Interviewer: What chemical problem does this site pose for a nanobody?

Designer: The target, a DUF370 domain-containing protein from Bacillaceae, mixes exposed hydrophobic side chains with acidic and basic ones across helices and a loop. A binder has to cover the greasy parts while accommodating both kinds of charge. All the structures and binding effects we discuss come from prediction, and none from laboratory measurement.

Interviewer: The target sequence is MFIHIGDDHVIQSKDVVAIIDHSLMTSSSIIEEMIFNQRKNRRVVETEEDHVKAIVITNDYIYFSPLSVFTLKKRANMKTTLNKLEDFSEESGG

The starting nanobody is QVQLQESGGGLVQAGGSLRLSCTYSGQISSIRELGWFRQAPGKERETVATILRRSGAAQYADAVKGRFTISRDNAKDTVYLEMNSLKPEDTAVYYCASGSNVYRLDRWDNWGQGTQVTVSS

Predicted complex (target, then binder):
């Protein structure tokens, strides 16, 4: 199942580990350091967008999204919830 | 909005040590990362070392790993570069820089004027 996270980026919802607010980059040294280390490993997808609202952590990469944490969690929760309820009917994407 | 001033450069013999300092002022709360960069005549500016202001986590270019140490003192608003086992190829103008863009961790918004380091053989 796929989630649009803005800037023409689409990710699989099953790969999402966490969706956190952009302010945690400035208020949490643990989050800041984790991203710093992942940059060294080339696992951070940079964005030209200056209006970042959320950090999307996946199994493979970290993304910065112009969409709010609320919007992203709603897309992931709603799609995840629908998949749990609709596993008997069909798969959905995107 | 962030001002940076380097000091501590000079002439040193190969194998010697030197400590650079960079004092920053202005909108200090906006600083996420600090770095030391260098540029030799006719060459492109290159990263030497970077450090997160809050946690102190640091990263180094391969050419200086094990010889140079970056550190910061948040109480003095100062970032340091301790340079040991200096080589003639370390000769360059050294620049301090700060970055506030947490989404492009390699983007550096403010730069100091630079301090010359010359390593004689």
């Amino acid at each position: 199942m796929f989630i649009h996270i803005g800037d023409d980026h689409v990710i699989q919802s099953k790969d999402v580990v966490a969706i956190i607010d952009h302010s945690l980059m400035t208020s949490s040294s643990i989050i800041e350091e984790m991203i710093f280390n992942q940059r060294k490993n080339r696992r951070v997808v940079e964005t030209e967008e200056d209006h970042v609202k959320a950090i999307v952590i996946t199994n493979d990469y970290i993304y910065f999204s112009p969409l709010s944490v609320f919007t992203l969690k709603k897309r992931a929760n709603m799609k995840t919830t629908l998949n749990k309820l609709e596993d008997f009917s069909e798969e959905s994407g995107g | 909005q962030v001002q940076l001033q380097e000091s501590g450069g000079g002439l040193v013999q190969a194998g010697g040590s030197l400590r650079l300092s960079c004092t920053y002022s202005g909108q200090i709360s906006s600083i996420r990362e600090l770095g030391w960069f260098r540029q030799a005549p006719g060459k492109e500016r290159e990263t030497v070392a970077t450090i997160l202001r809050r946690s102190g986590a640091a990263q180094y270019a391969d050419a200086v790993k094990g010889r140079f140490t970056i550190s910061r003192d948040n109480a003095k608003d100062t970032v340091y570069l301790e340079m040991n086992s200096l080589k003639p190829e370390d000769t360059a103008v050294y620049y301090c820089a700060s970055g506030s863009n947490v989404y492009r961790l390699d983007r550096w918004d403010n730069w100091g004027q630079g301090t010359q380091v010359t390593v004689s053989s």

Numbering is sequential along each chain, with no antibody scheme. How do they meet?

Designer: The binder's CDR2 loop lies against the helix carrying target E32, E33 and F36. In CDR3, binder Y103 rests against target H22, V52 and F64, while R104 reaches the target's acidic loop at E48. Each design is compared with the reference, the best so far, initially this one.

Interviewer: Is S55->R/Q59->Y/R104->G likely to reinforce the interaction?

Designer: Yes, it is predicted to, and this becomes the reference. In CDR2, S55 only grazes target E33, whereas arginine forms a salt bridge with it and lies along target S29 and I30. Y59 keeps glutamine's contact with target K40 but loses those with F36. G104 trades target E48 for a backbone hydrogen bond to E46. The new salt bridge plausibly helps, though no edit is isolated.

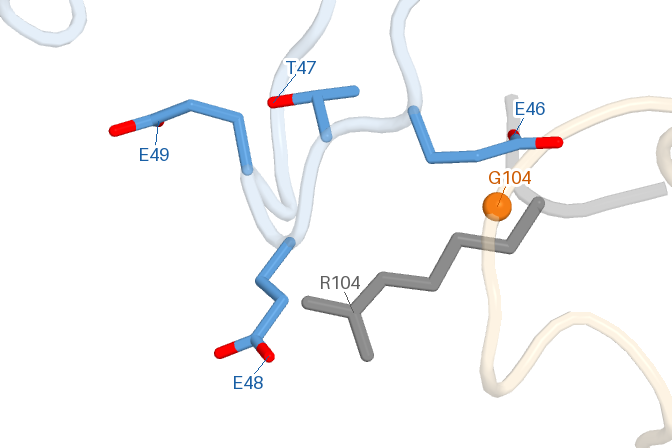
R104->G beside target E46, T47, E48 and E49, with the old side chain gray, the new one orange and target residues blue. Dashes in these pictures mark polar contacts in a single prediction; only those that persist from model to model count as bonds in the text.

Interviewer: Does R55->S/R107->P bind more tightly or more loosely than the reference?

Designer: Far more loosely, in the prediction. Serine is too short to keep the bridge to target E33. In CDR3, proline gives up R107's contact with target R39, so relieving that like-charge pairing does not appear to compensate.

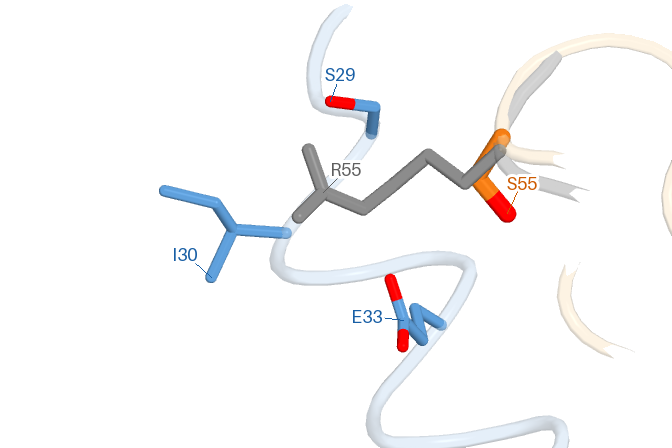
R55->S near target S29, I30 and E33.

Interviewer: Does binding survive R32->K/E33->K/V102->A intact?

Designer: No, predicted binding weakens sharply, with no dependable placement of the binder. In the reference, CDR1's R32 pairs with target E32, binder E33 touches target F36, and V102 meets target E32 and I35. Reversing a charge and shrinking a hydrophobic side chain could both be costly.

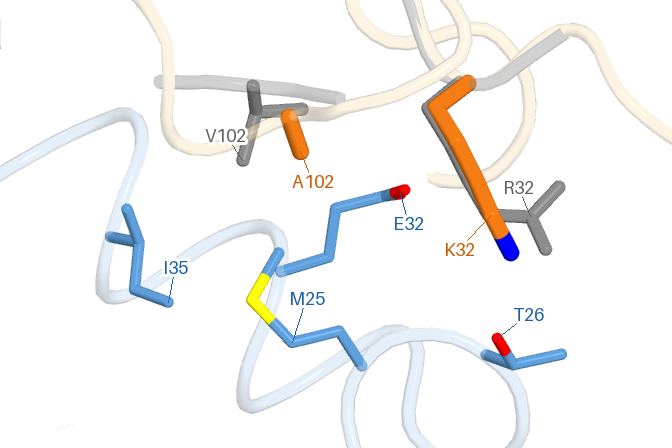
V102->A and R32->K laid onto the reference pose, near target M25, T26, E32 and I35.

Interviewer: Rank L52->S/Y59->Q/L105->I against the reference.

Designer: The reference is predicted to bind much more strongly, and the variant's position is uncertain. Binder L52 covers target E32, E33 and F36, a surface that small, polar serine probably leaves exposed. The other edits alter contacts with target K40 and E46.

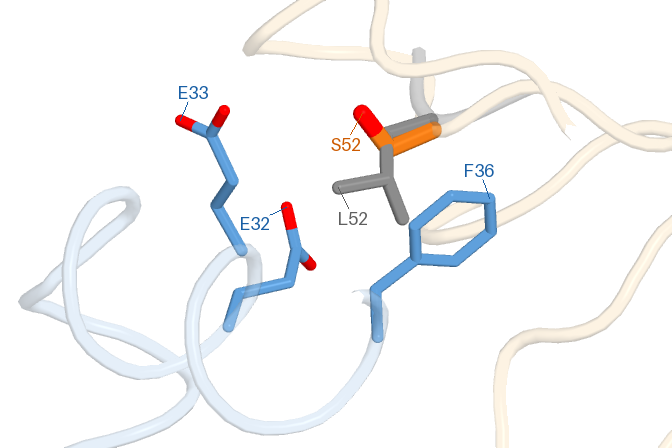
L52->S laid onto the reference pose, near target E32, E33 and F36.

Interviewer: Is R55->K/Y59->R a favourable change?

Designer: No, it is computed to be strongly unfavourable, and no clear binding mode emerges. Lysine keeps the charge facing target E33 but lacks arginine's broad, flat hydrogen-bonding group. R59 would put a positive charge beside target K40. Either could be responsible.

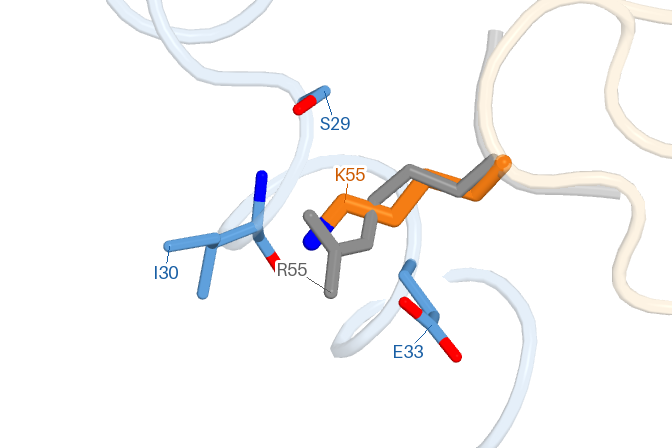
R55->K laid onto the reference pose, near target S29, I30 and E33.

Interviewer: Will A58->V/V102->I/L105->R let the binder engage more strongly?

Designer: Yes, more strongly as modelled, so all three carry forward. The larger I102 keeps target E32 and I35, adds M25 and F36, and makes a backbone hydrogen bond to R39. R105 replaces leucine's contact with target E46 with a salt bridge to E48. V58 keeps alanine's backbone bond to target K40. Fuller packing and better charge matching are both plausible causes.

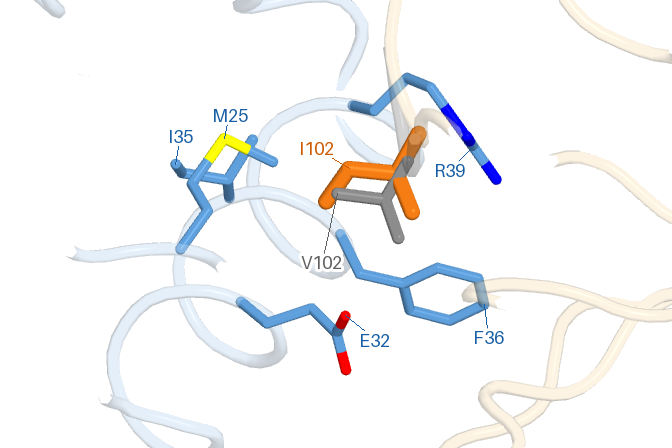
V102->I among target M25, E32, I35, F36 and R39.

Interviewer: Is R54->Y/I102->Y/Y103->F likely to reinforce the interaction?

Designer: No, it is predicted to undermine it badly, leaving the pose unresolved. Binder R54 bonds to the backbone of target M25 and T26 and pairs with E32, a combination tyrosine cannot reproduce. A ring at 102 may crowd its niche, and F103 lacks the hydroxyl for hydrogen bonding to target H22.

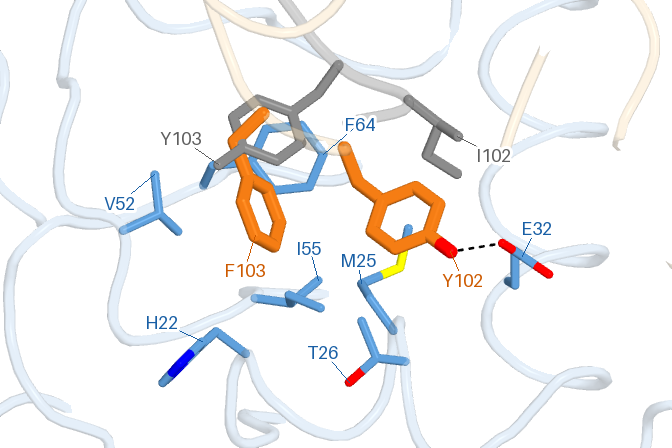
Y103->F and I102->Y near target H22, M25, T26, E32, V52 and F64.

Interviewer: Does R32->Y/L52->M/R55->Q bind more tightly or more loosely?

Designer: Much more loosely, by prediction, and without a reliable pose. Neutral replacements remove the charges that pair R32 with target E32 and R55 with target E33. Methionine stays hydrophobic beside target F36, but its own effect is hidden.

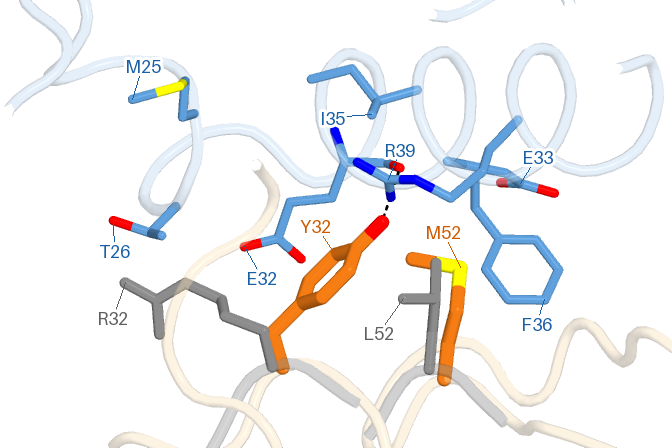
L52->M and R32->Y near target T26, E32, E33 and F36.

Interviewer: Does binding survive R55->S/G104->R/R105->D intact?

Designer: No, it is expected to weaken. R104 takes over the bridge to target E48, and D105 pairs with target R39 and K40, though it sits near the like-charged E46. Meanwhile S55 loses the bridge to target E33, and binder I102 slips off F36. The new charge pairs seem not to cover those losses.

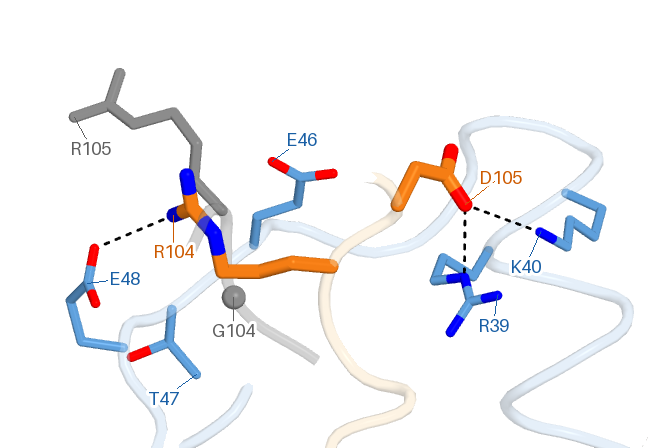
G104->R and R105->D near target R39, K40, E46, T47 and E48.

Interviewer: Which binds more strongly, E33->L/A57->I/R105->T or the reference?

Designer: The reference, by a wide predicted margin, and the variant cannot be placed with confidence. Binder E33 now pairs with target R39, and R105 with target E48, and both edits erase the necessary charge. Isoleucine may also be too bulky where A57 sits against target E33 and F36.

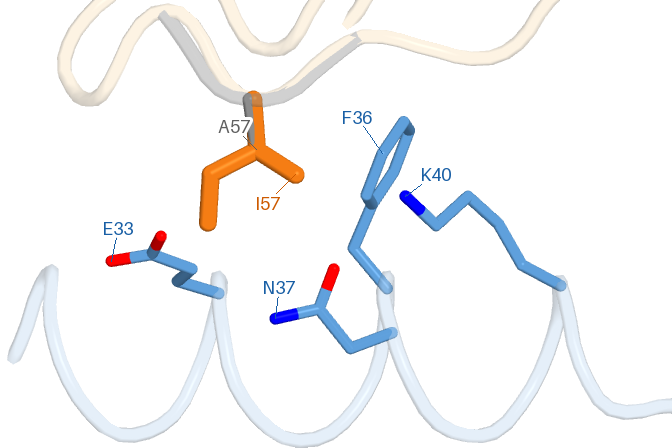
A57->I laid onto the reference pose, near target E33, F36, N37 and K40.

Interviewer: Is L52->Y/N101->H/I102->V favourable?

Designer: No, it is predicted to be very unfavourable, with no settled pose. Tyrosine may overfill leucine's space beside target F36, and valine shortens the reach of position 102. N101 only brushes target H22, so contacts say little about that edit.

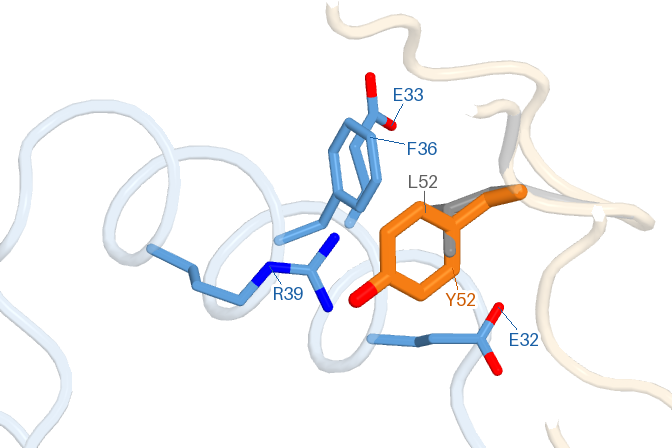
L52->Y laid onto the reference pose, near target E32, E33, F36 and R39.

Interviewer: Will T50->E/A57->F/Y103->V let the binder engage more strongly?

Designer: No, far less strongly in the model, which leaves its placement in doubt. Valine can hardly span the target residues that Y103 covers: H22, M25, T47, V52 and F64. F57 adds bulk against the helix, while E50 introduces charge where threonine scarcely reaches target F36 and R39.

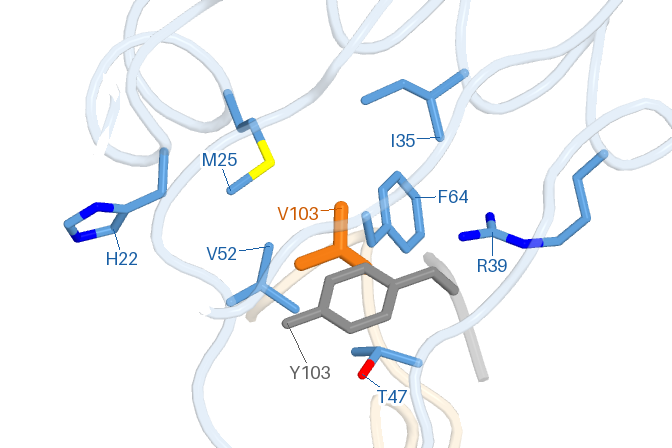
Y103->V near target H22, M25, T47, V52 and F64.

Interviewer: Is E33->D/Y103->F/R107->K likely to reinforce the interaction?

Designer: No, it is predicted to undermine it severely, with no trustworthy pose, although every edit is conservative. Aspartate may fall short of target R39, phenylalanine lacks the hydroxyl for H22, and lysine reshapes the contact at 107. Reach and geometry may matter as much as chemical class.

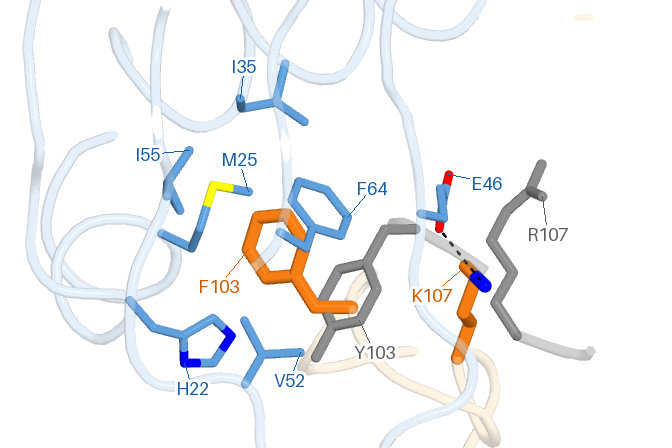
Y103->F and R107->K near target H22, M25, E46, V52 and F64.

Interviewer: Does T50->R/R105->K/R107->G bind more tightly or more loosely?

Designer: Far more loosely, as computed. R50 gains contact with target F36 but brings positive charge close to R39. K105 rests on target E46 without arginine's bridge to E48, and G107 makes no lasting contact. Repulsion and the lost bridge probably both contribute.

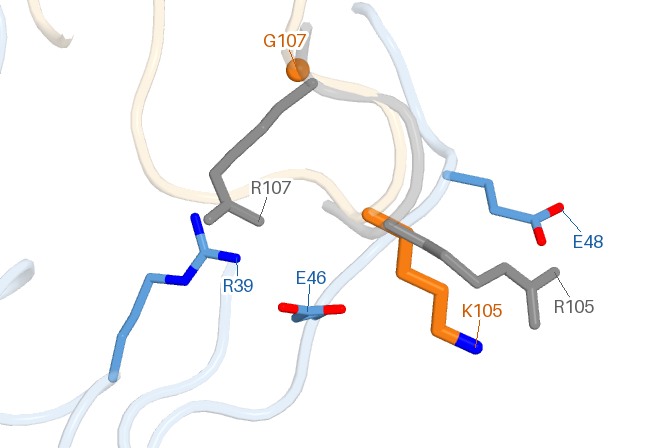
R105->K and R107->G near target R39, E46 and E48.

Interviewer: Does binding survive E33->I/L52->N/N101->R intact?

Designer: No, predicted binding drops steeply and the pose is undetermined. Isoleucine cannot pair with target R39, and asparagine puts a polar group where leucine covers F36, so both look mismatched. What R101 does near target H22 is unclear.

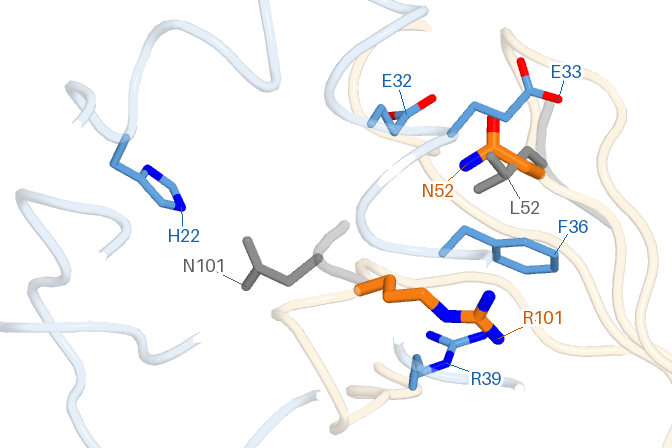
L52->N and N101->R laid onto the reference pose, near target H22, E32, E33, F36 and R39.

Interviewer: Rank R55->S/Y59->Q/R105->L against the reference.

Designer: The reference is expected to bind far more strongly. These reversions remove the bridges to target E33 and E48, leaving L105 resting on E46. Q59 still touches target F36 and K40, as tyrosine does in the reference, so the lost charges are the likelier explanation.

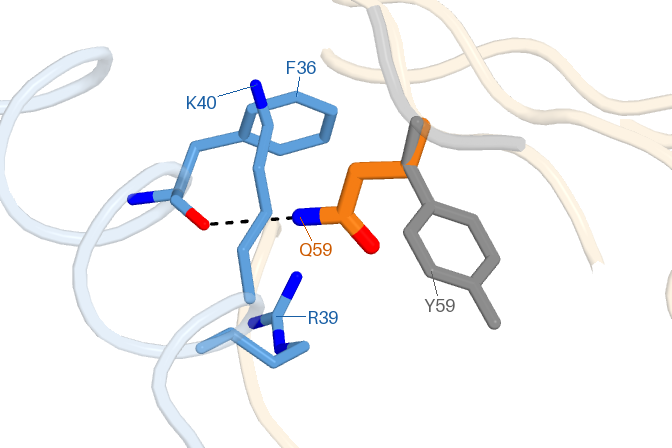
Y59->Q near target F36, R39 and K40.

Interviewer: Is G104->R/D109->S favourable?

Designer: Yes, it is predicted to be, and it becomes the reference. Glycine only skims the acidic loop, whereas R104 bonds to the backbone of target E48 and E49 and pairs with D50. Binder Y103 gains a backbone bond to target T47, and R107 a bridge to E46. Position 109 has no steady contact either way, though losing its negative charge could help. R104 also appears in an earlier, weaker design, with S55 and D105, so its value may depend on context.

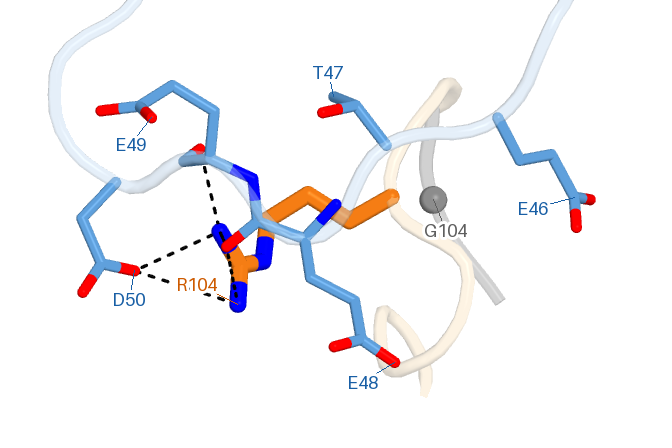
G104->R beside target E46, T47, E48, E49 and D50.

Interviewer: Will R32->L/E33->Y/Y103->L let the binder engage more strongly?

Designer: No, far less strongly by prediction, and no convincing pose remains. The CDR1 edits remove the charges that pair with target E32 and R39. Leucine at 103 offers neither a ring against target F64 nor a hydroxyl for H22.

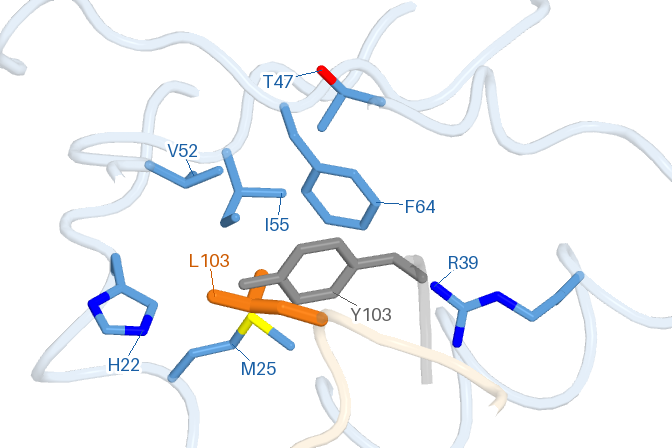
Y103->L near target H22, M25, T47, V52 and F64.

Interviewer: Is L52->I/Y59->Q/R105->L likely to reinforce the interaction?

Designer: No, it is predicted to undermine it greatly, and the binder's placement is unreliable. L105 cannot bridge to target E48. Isoleucine branches nearer the backbone than L52 does, and Q59 lacks tyrosine's ring, so either may fit less well against target F36.

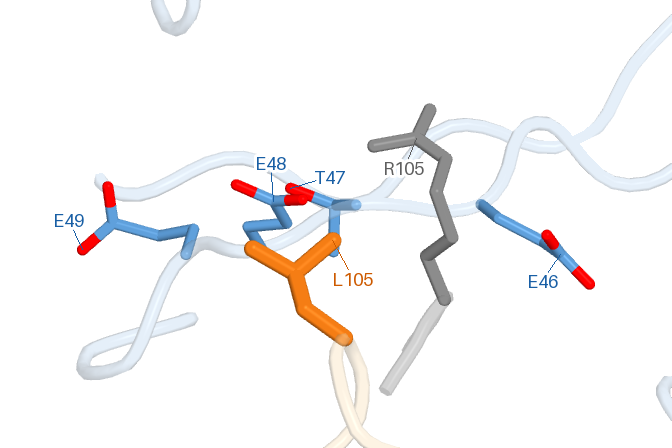
R105->L laid onto the reference pose, near target E46, T47, E48 and E49.

Interviewer: Which design comes out best overall?

Designer: The one produced by G104->R/D109->S, which has a confidently modelled interface and is predicted to bind far better than the start. It carries S55->R/A58->V/Q59->Y/V102->I/L105->R/D109->S, with R104 restored.

Its sequence is QVQLQESGGGLVQAGGSLRLSCTYSGQISSIRELGWFRQAPGKERETVATILRRRGAVYYADAVKGRFTISRDNAKDTVYLEMNSLKPEDTAVYYCASGSNIYRRDRWSNWGQGTQVTVSS

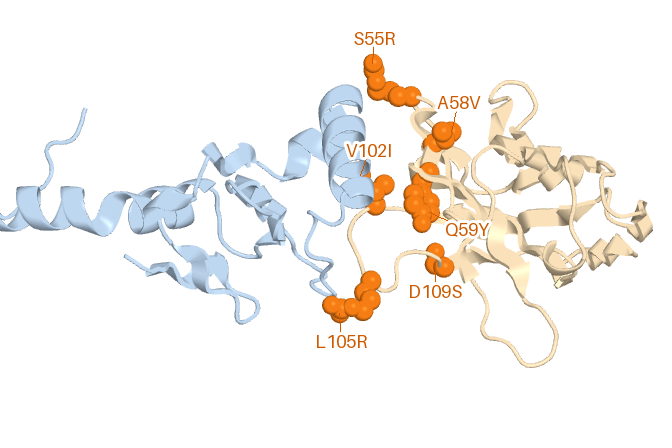
The final complex, with the target pale blue, the binder pale orange and side chains that differ from the start as orange spheres.

Interviewer: What does this target want from a binder?

Designer: The predictions favour a fitted hydrophobic centre ringed by matched charges, although grouped edits make each position's role an inference. In the centre, binder L52, a small A57 and I102 surround target F36, with Y59 alongside at K40. Y103 supplies a ring for target M25, V52 and F64 and a hydroxyl for H22.

Around that, they favour arginines: binder R32 and R54 for target E32, R55 for target E33, and R104, R105 and R107 for the acidic loop's D50, E48 and E46. Binder E33 answers target R39.

They argue against stripping those charges, assuming lysine can replace arginine, adding positive charge beside target R39 or K40, and making the central side chains much bulkier, smaller or more polar.